Engineer: What is the target, and where does the nanobody sit?

Analyst: It is an OsmC family protein from Bacillales, possibly a single domain. The site spans a helix and neighbouring strands and loops. All structures and outcomes here are model predictions, untested by experiment.

Engineer: The target sequence is MKFTINDKNITGELGYGKLPVSPNDKAGYRPMELFVSSLAGCSGTVLWNILQKKRLGVKKIEAEVSVSRNPEEANRINTLTILAEVHADQALSKVQAAKVAELTVKNCGMIQSVIGSIDISYEVTFTGDSD

The starting nanobody, numbered sequentially, is QVQLVESGGGLVQAGDSLRVSCAGSGFTFSISSMGWFRQAPGKEREFVASIAPFGLSRYADSVRGRFTISRDNAESMMYLQMNSLKPEDTAVYYCAASKREAFLFRRAELYDYWGQGTQVTVSS

Modelled complex:
């Protein structure tokens, strides 16, 4: 991968295309957003594959990611929380959903790469839980 | 009504092994992430090890390779097997549990329930 840095932004030459990166959200994607997107994408793919094997009739997964940061350590991420809501024909029990969440964390290479320094929370819920 | 009760602490010599246990009640043990912390006199409480509900575990660098965390969800027990003990391991050891689907938390503030601690003393 090649990245070009100038006075406006950073441009990465990635396999899918060019990626504008910038701390200014009017000039590109912020580094924190790209970091979070990597974790959400990796874990979302793992979760999707696990759930497909269970034949639950999964329609989509909606994930929300939040972080806490430490200003005394260059605003590094301390805690990263992923809340995955599964829209499916059938729901798992709370115990089964917790097992799927742990399997997702265990099998996500991007999460495993940072689990030594970032406290990770991963939760899987199903659409019927709100009823 | 949530209770975490540690046991198995004691006085041992450097190089010895010791196993401490934690009995949990009053919460859903089988889906709670749990951990061990320790506090030496005059020092802040520090992370030792954590274990997710289904066995994924993590260790502080200072204990990796010497300590093993485990759990028995059927008996609502968590264990810490401590091998090759050093005087620096002398501390009160605390059992902690989180009611969230939290995985391998190192920060004490992320744990909701705490035991009273068990003393481990390692003489040189």
């Amino acid at each position: 991968m090649k990245f070009t840095i100038n006075d406006k932004n950073i441009t990465g030459e990635l396999g899918y295309g060019k990626l504008p990166v910038s701390p200014n959200d009017k000039a590109g994607y912020r580094p924190m957003e790209l970091f979070v997107s990597s974790l959400a994408g990796c874990s979302g793919t793992v979760l999707w594959n696990i759930l497909q094997k269970k034949r639950l009739g999964v329609k989509k997964i909606e994930a929300e990611v939040s972080v806490s940061r430490n200003p005394e350590e260059a605003n590094r991420i301390n805690t990263l929380t992923i809340l995955a809501e599964v829209h499916a024909d059938q729901a798992l029990s709370k115990v089964q959903a917790a097992k799927v969440a742990e399997l997702t964390v265990k099998n996500c290479g991007m999460i495993q790469s940072v689990i030594g320094s970032i406290d990770i929370s991963y939760e899987v819920t199903f659409t019927g839980d709100s009823d | 009504q949530v209770q975490l009760v540690e046991s198995g602490g004691g006085l041992v010599q450097a190089g010895d092994s010791l196993r401490v246990s934690c009995a949990g009640s009053g919460f859903t043990f089988s889906i709670s992430s749990m951990g061990w912390f320790r506090q030496a006199p005059g020092k802040e409480r520090e992370f030792v090890a954590s274990i997710a509900p289904f066995g994924l575990s993590r260790y502080a660098d200072s204990v990796r390779g010497r300590f093993t965390i485990s759990r028995d969800n059927a008996e609502s027990m968590m264990y810490l097997q401590m091998n090759s003990l050093k005087p620096e391991d002398t501390a009160v050891y605390y059992c902690a549990a989180s009611k969230r689907e939290a995985f391998l938390f190192r920060r004490a503030e992320l744990y909701d329930y705490w035991g009273q601690g068990t003393q481990v003393t390692v003489s040189s």

What does Glu101Asp do in the nanobody's CDR3?

Analyst: Glu101 only grazes target Lys94, Ala98 and Ser121 to Glu123. The variant is inferior by the score and has no reliable pose, which such faint contacts do not explain.

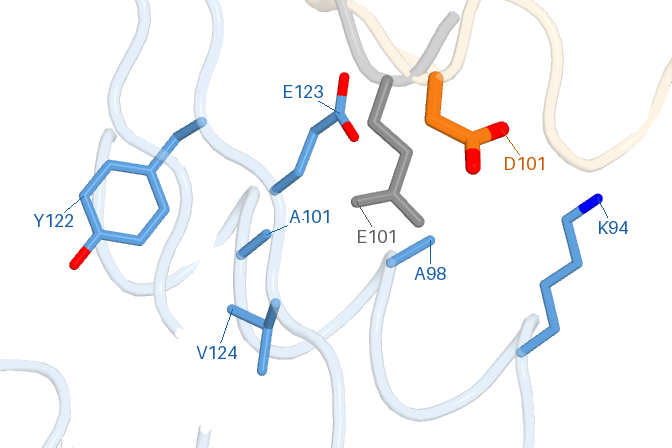
Glu101Asp near target Lys94 and Glu123, with the old side chain gray, the new one orange and target residues blue. These views use one predicted model apiece and draw its polar contacts as dashes; the text follows the consensus of the predictions, so the two can differ.

Engineer: And Leu56Gln + Arg106Phe?

Analyst: In CDR2, Leu56 rests against target Glu102 and Lys106, its backbone hydrogen-bonding to Glu102. In CDR3, Arg106 bonds to target Gly116 and Asp119. By the score this pair is inferior, and its placement is uncertain. Either lost packing or lost polar contact could be responsible.

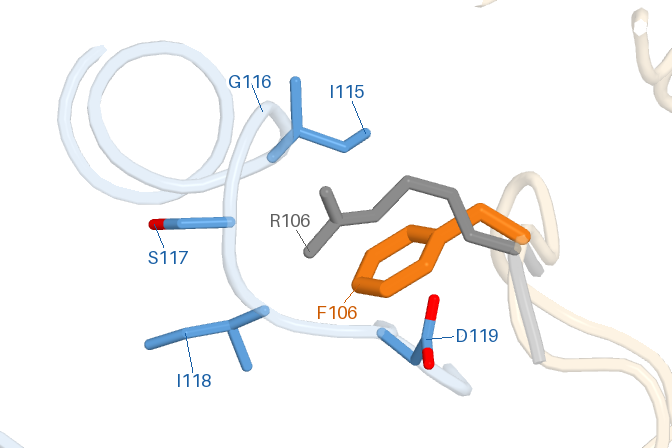
Arg106Phe, overlaid on the parent's pose, near target Gly116 and Asp119.

Engineer: What about Gly55Thr?

Analyst: Gly55, in CDR2, makes a backbone hydrogen bond to target Glu102. Threonine scores as inferior, with no dependable pose. Branching so near the backbone may strain the loop.

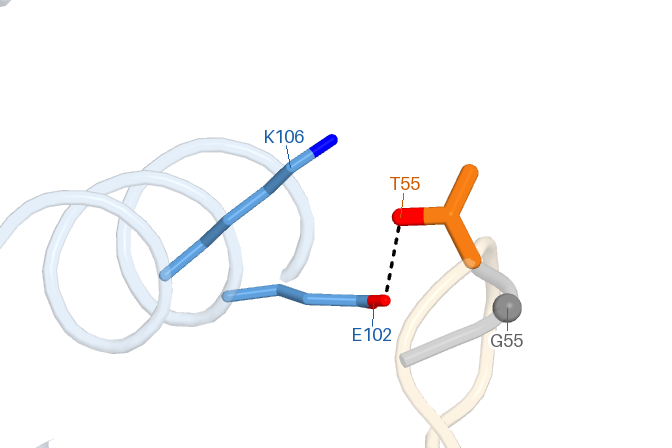
Gly55Thr beside target Glu102 and Lys106.

Engineer: How does Phe103Asn + Leu110Asn fare?

Analyst: Both lie in CDR3. Phe103 contacts target Ala101, Glu102, Val105 and Tyr122, while Leu110 meets target Asp119. The variant is superior by the score and becomes the parent sequence. Asn103 lies against target Ser121, and Asn110 hydrogen-bonds to target Thr79 and Asp119. Amides plausibly suit these polar strands, though neither substitution can take sole credit.

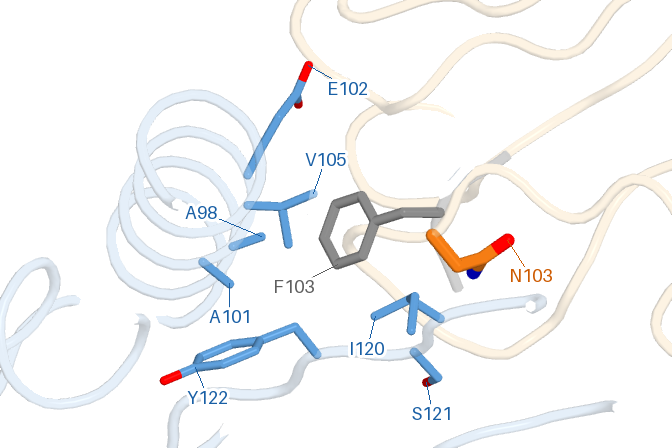
Phe103Asn near target Glu102, Ser121 and Tyr122.

Engineer: What happens with Phe54Leu + Ala102Phe?

Analyst: Phe54, in CDR2, covers target Ala98, Lys99 and Glu102. Ala102, in CDR3, tucks against target Ala101, Glu102 and Tyr122. The result is far inferior by the score and cannot be placed confidently. Removing one ring may cost packing, or adding the other may cause crowding.

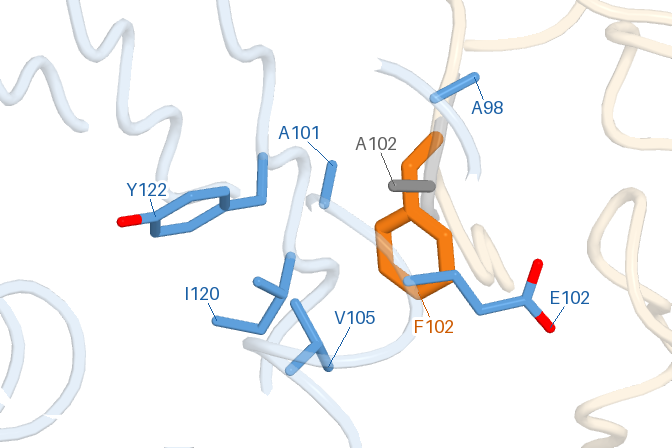
Ala102Phe near target Ala101, Glu102 and Tyr122.

Engineer: And Arg106Lys + Asn110His?

Analyst: Arg106 bonds to target Gly116 and Asp119, and Asn110 to target Thr79 and Asp119. The score ranks the variant inferior. Lys106 loses Gly116, and His110 touches Asp119 without bonding to it. Those losses may outweigh new bonds from the nanobody's Arg58, including a salt bridge to Asp119.

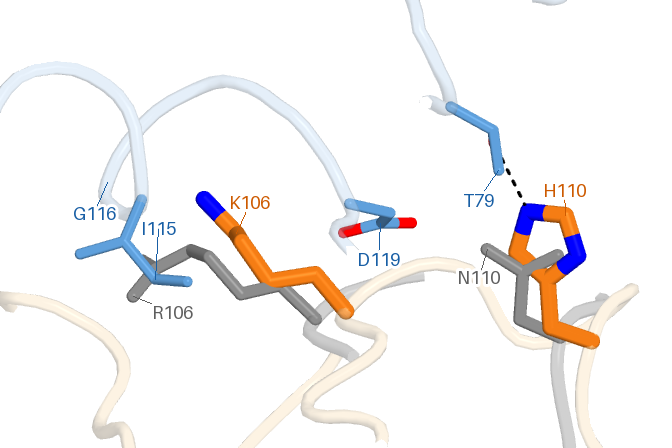
Arg106Lys + Asn110His near target Thr79, Gly116 and Asp119.

Engineer: What does Gly55Tyr do?

Analyst: Gly55 offers just its backbone bond to target Glu102. Tyrosine is far superior by the score and enters the parent sequence. It keeps that bond and lies across target Lys99, Glu102, Leu103 and Lys106. Unlike threonine, its broad ring can probably cover the greasy stems of those side chains. The nanobody's Ala102 also gains a backbone bond with target Tyr122.

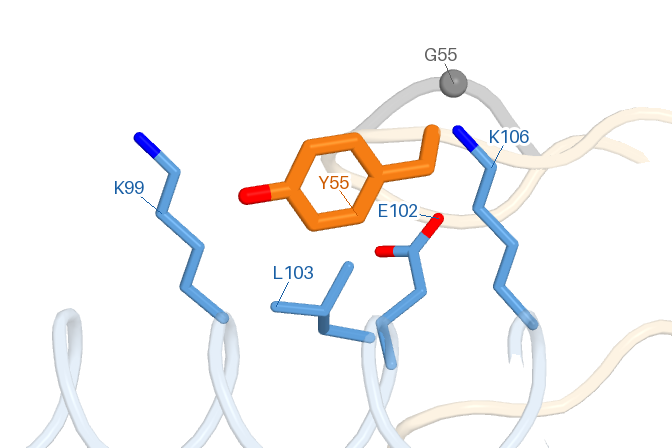
Gly55Tyr with target Lys99, Glu102, Leu103 and Lys106.

Engineer: What about Phe105Asp + Asn110Gly?

Analyst: Phe105, in CDR3, lies along target Asp119, Ile120 and Ser121, and Asn110 bonds to target Thr79 and Asp119. This combination scores as far inferior, without a trustworthy pose. It removes a ring and an amide while putting negative charge near Asp119, and any of these could hurt.

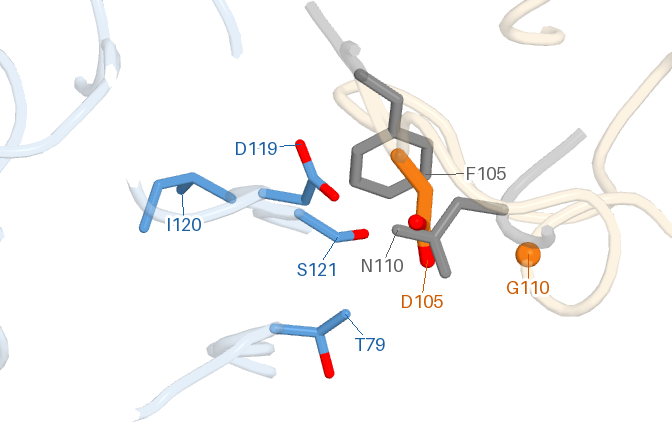
Phe105Asp + Asn110Gly near target Thr79, Asp119 and Ser121.

Engineer: And Phe54Trp?

Analyst: Phe54 now covers target Val95, Ala98, Lys99 and Glu102. The variant is about level by the score, so the parent sequence stays. Tryptophan touches the same residues, suggesting that either ring serves.

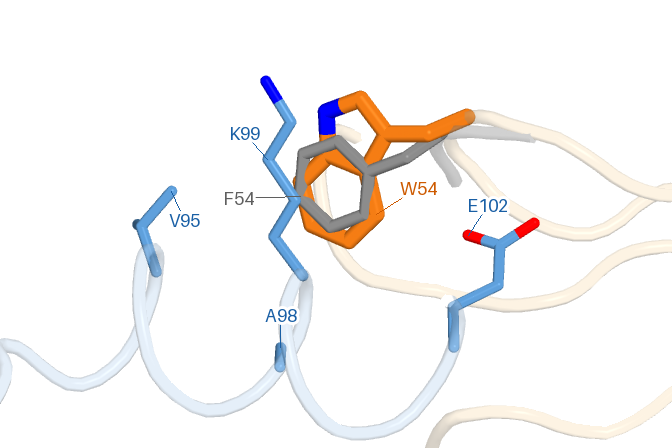
Phe54Trp with target Val95, Ala98, Lys99 and Glu102.

Engineer: How about Ala52Val?

Analyst: Ala52, in CDR2, sits against target Glu102. By the score valine is far inferior, and no clear pose emerges. There is probably little room for its extra methyl groups.

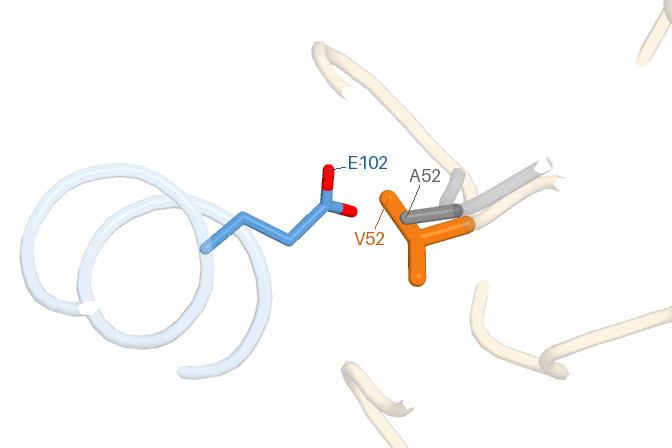
Ala52Val beside target Glu102.

Engineer: What follows from Leu56Gly?

Analyst: Leu56 leans on target Glu102 and Lys106, with a backbone bond to Glu102. The score puts glycine far inferior. It scarcely reaches Glu102, and the nanobody's Ala102 loses its bond with target Tyr122. Leucine's bulk likely helps seat the interface.

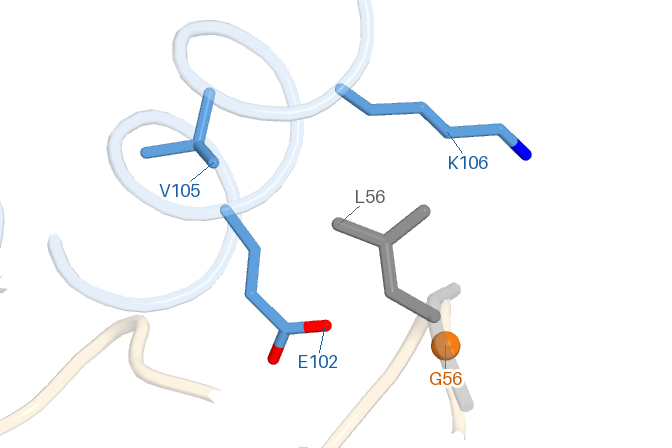
Leu56Gly near target Glu102, Val105 and Lys106.

Engineer: And Tyr55Gln?

Analyst: Tyr55 spans target Lys99, Glu102, Leu103 and Lys106. This variant proves far inferior by the score. Gln55 keeps the backbone bond to Glu102 and adds a hydrogen bond to Lys106, but the ring's packing is gone. Surface coverage apparently matters more here.

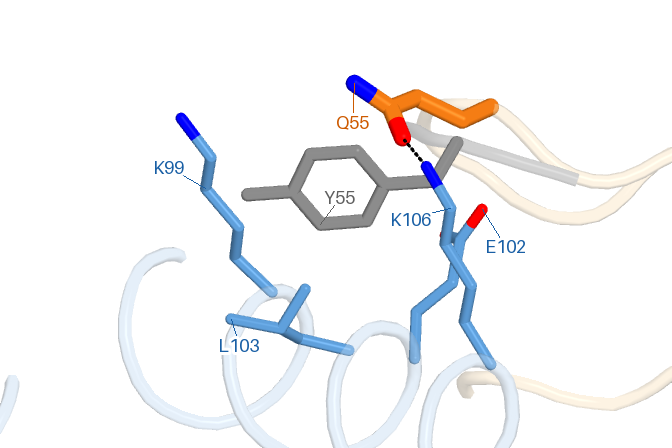
Tyr55Gln with target Lys99, Glu102, Leu103 and Lys106.

Engineer: What does Ser30Asp + Glu101Ser give?

Analyst: Ser30, in CDR1, has no lasting target contact. Glu101 now forms a salt bridge with target Lys94 but sits near the like-charged target Glu123. The pair is inferior by the score. Asp30 brushes target Val95, and Ser101 brushes target Ala98. The nanobody's Tyr55 loses much of its packing, a possible cause that cannot be pinned on either substitution.

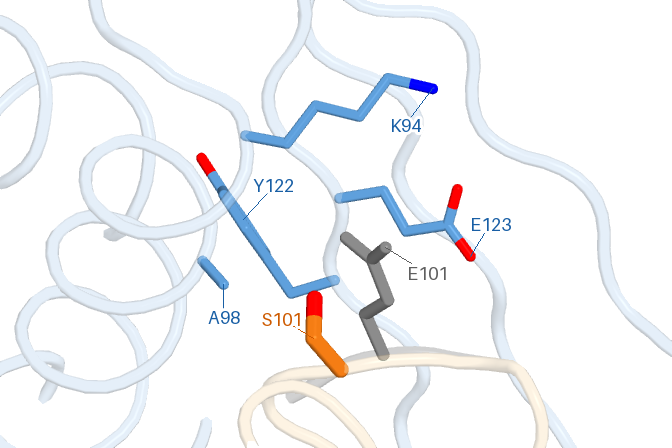
Glu101Ser near target Lys94, Ala98 and Glu123.

Engineer: What about Leu56Arg + Arg100Asn?

Analyst: Leu56 contacts target Glu102 and Lys106. Arg100, in CDR3, bonds to target Thr81 and touches Ser121. Together the substitutions score as far inferior, leaving the pose unresolved. Arg56 might repel Lys106, though losing Arg100 could also contribute.

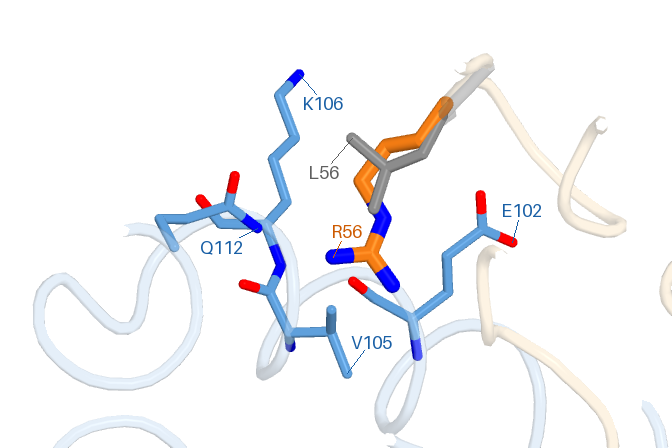
Leu56Arg, overlaid on the parent's pose, near target Glu102 and Lys106.

Engineer: And Phe105Tyr?

Analyst: Phe105 rests on target Asp119, Ile120 and Ser121. Tyrosine is far inferior by the score, with no convincing pose. Only a hydroxyl is added, so the spot may lack space or a bonding partner for it.

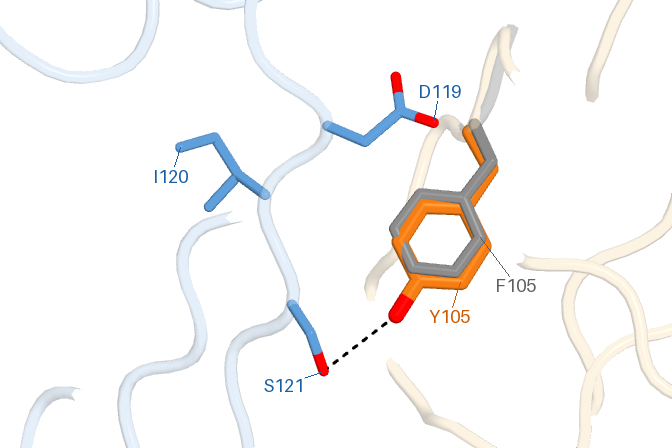
Phe105Tyr beside target Asp119, Ile120 and Ser121.

Engineer: How does Glu101Gly fare?

Analyst: Glu101 pairs with target Lys94 while lying close to target Glu123. By the score glycine is superior, and it joins the parent sequence. It only skims target Ser121 to Glu123, and the nanobody's Arg100 loses its contacts. Relief of repulsion may help, but the serine-containing variant also removed that charge, so glycine's small size or flexibility may matter too.

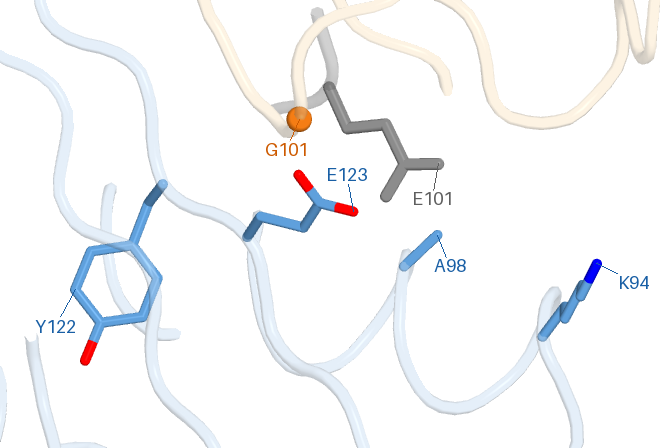
Glu101Gly near target Lys94, Tyr122 and Glu123.

Engineer: Which design is best overall?

Analyst: The one carrying Gly55Tyr + Glu101Gly + Phe103Asn + Leu110Asn. It is far superior to the start by the score, with a confidently predicted interface.

Its sequence is QVQLVESGGGLVQAGDSLRVSCAGSGFTFSISSMGWFRQAPGKEREFVASIAPFYLSRYADSVRGRFTISRDNAESMMYLQMNSLKPEDTAVYYCAASKRGANLFRRAENYDYWGQGTQVTVSS

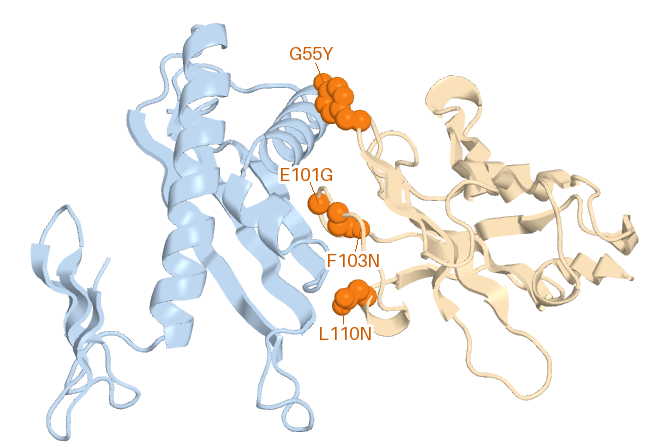
The whole final complex, with the target pale blue, the nanobody pale orange and side chains that differ from the start as orange spheres.

Engineer: So what does this target want from a binder?

Analyst: On the target helix around Glu102, the predictions favor a CDR2 with a small Ala52, phenylalanine or tryptophan at 54, tyrosine at 55 and leucine at 56. These pack against the helix while the loop's backbone bonds to Glu102.

Along the target strand from Asp119 to Tyr122, they favor a CDR3 with glycine at 101 and phenylalanine at 105. Ala102, Asn103, Arg106 and Asn110 also belong to the favored pattern, with Asn110 bonding to target Thr79 and Asp119, though these positions were only varied in pairs.

They disfavor valine at 52, threonine or glutamine at 55, glycine at 56, aspartate at 101 and even an added hydroxyl at 105.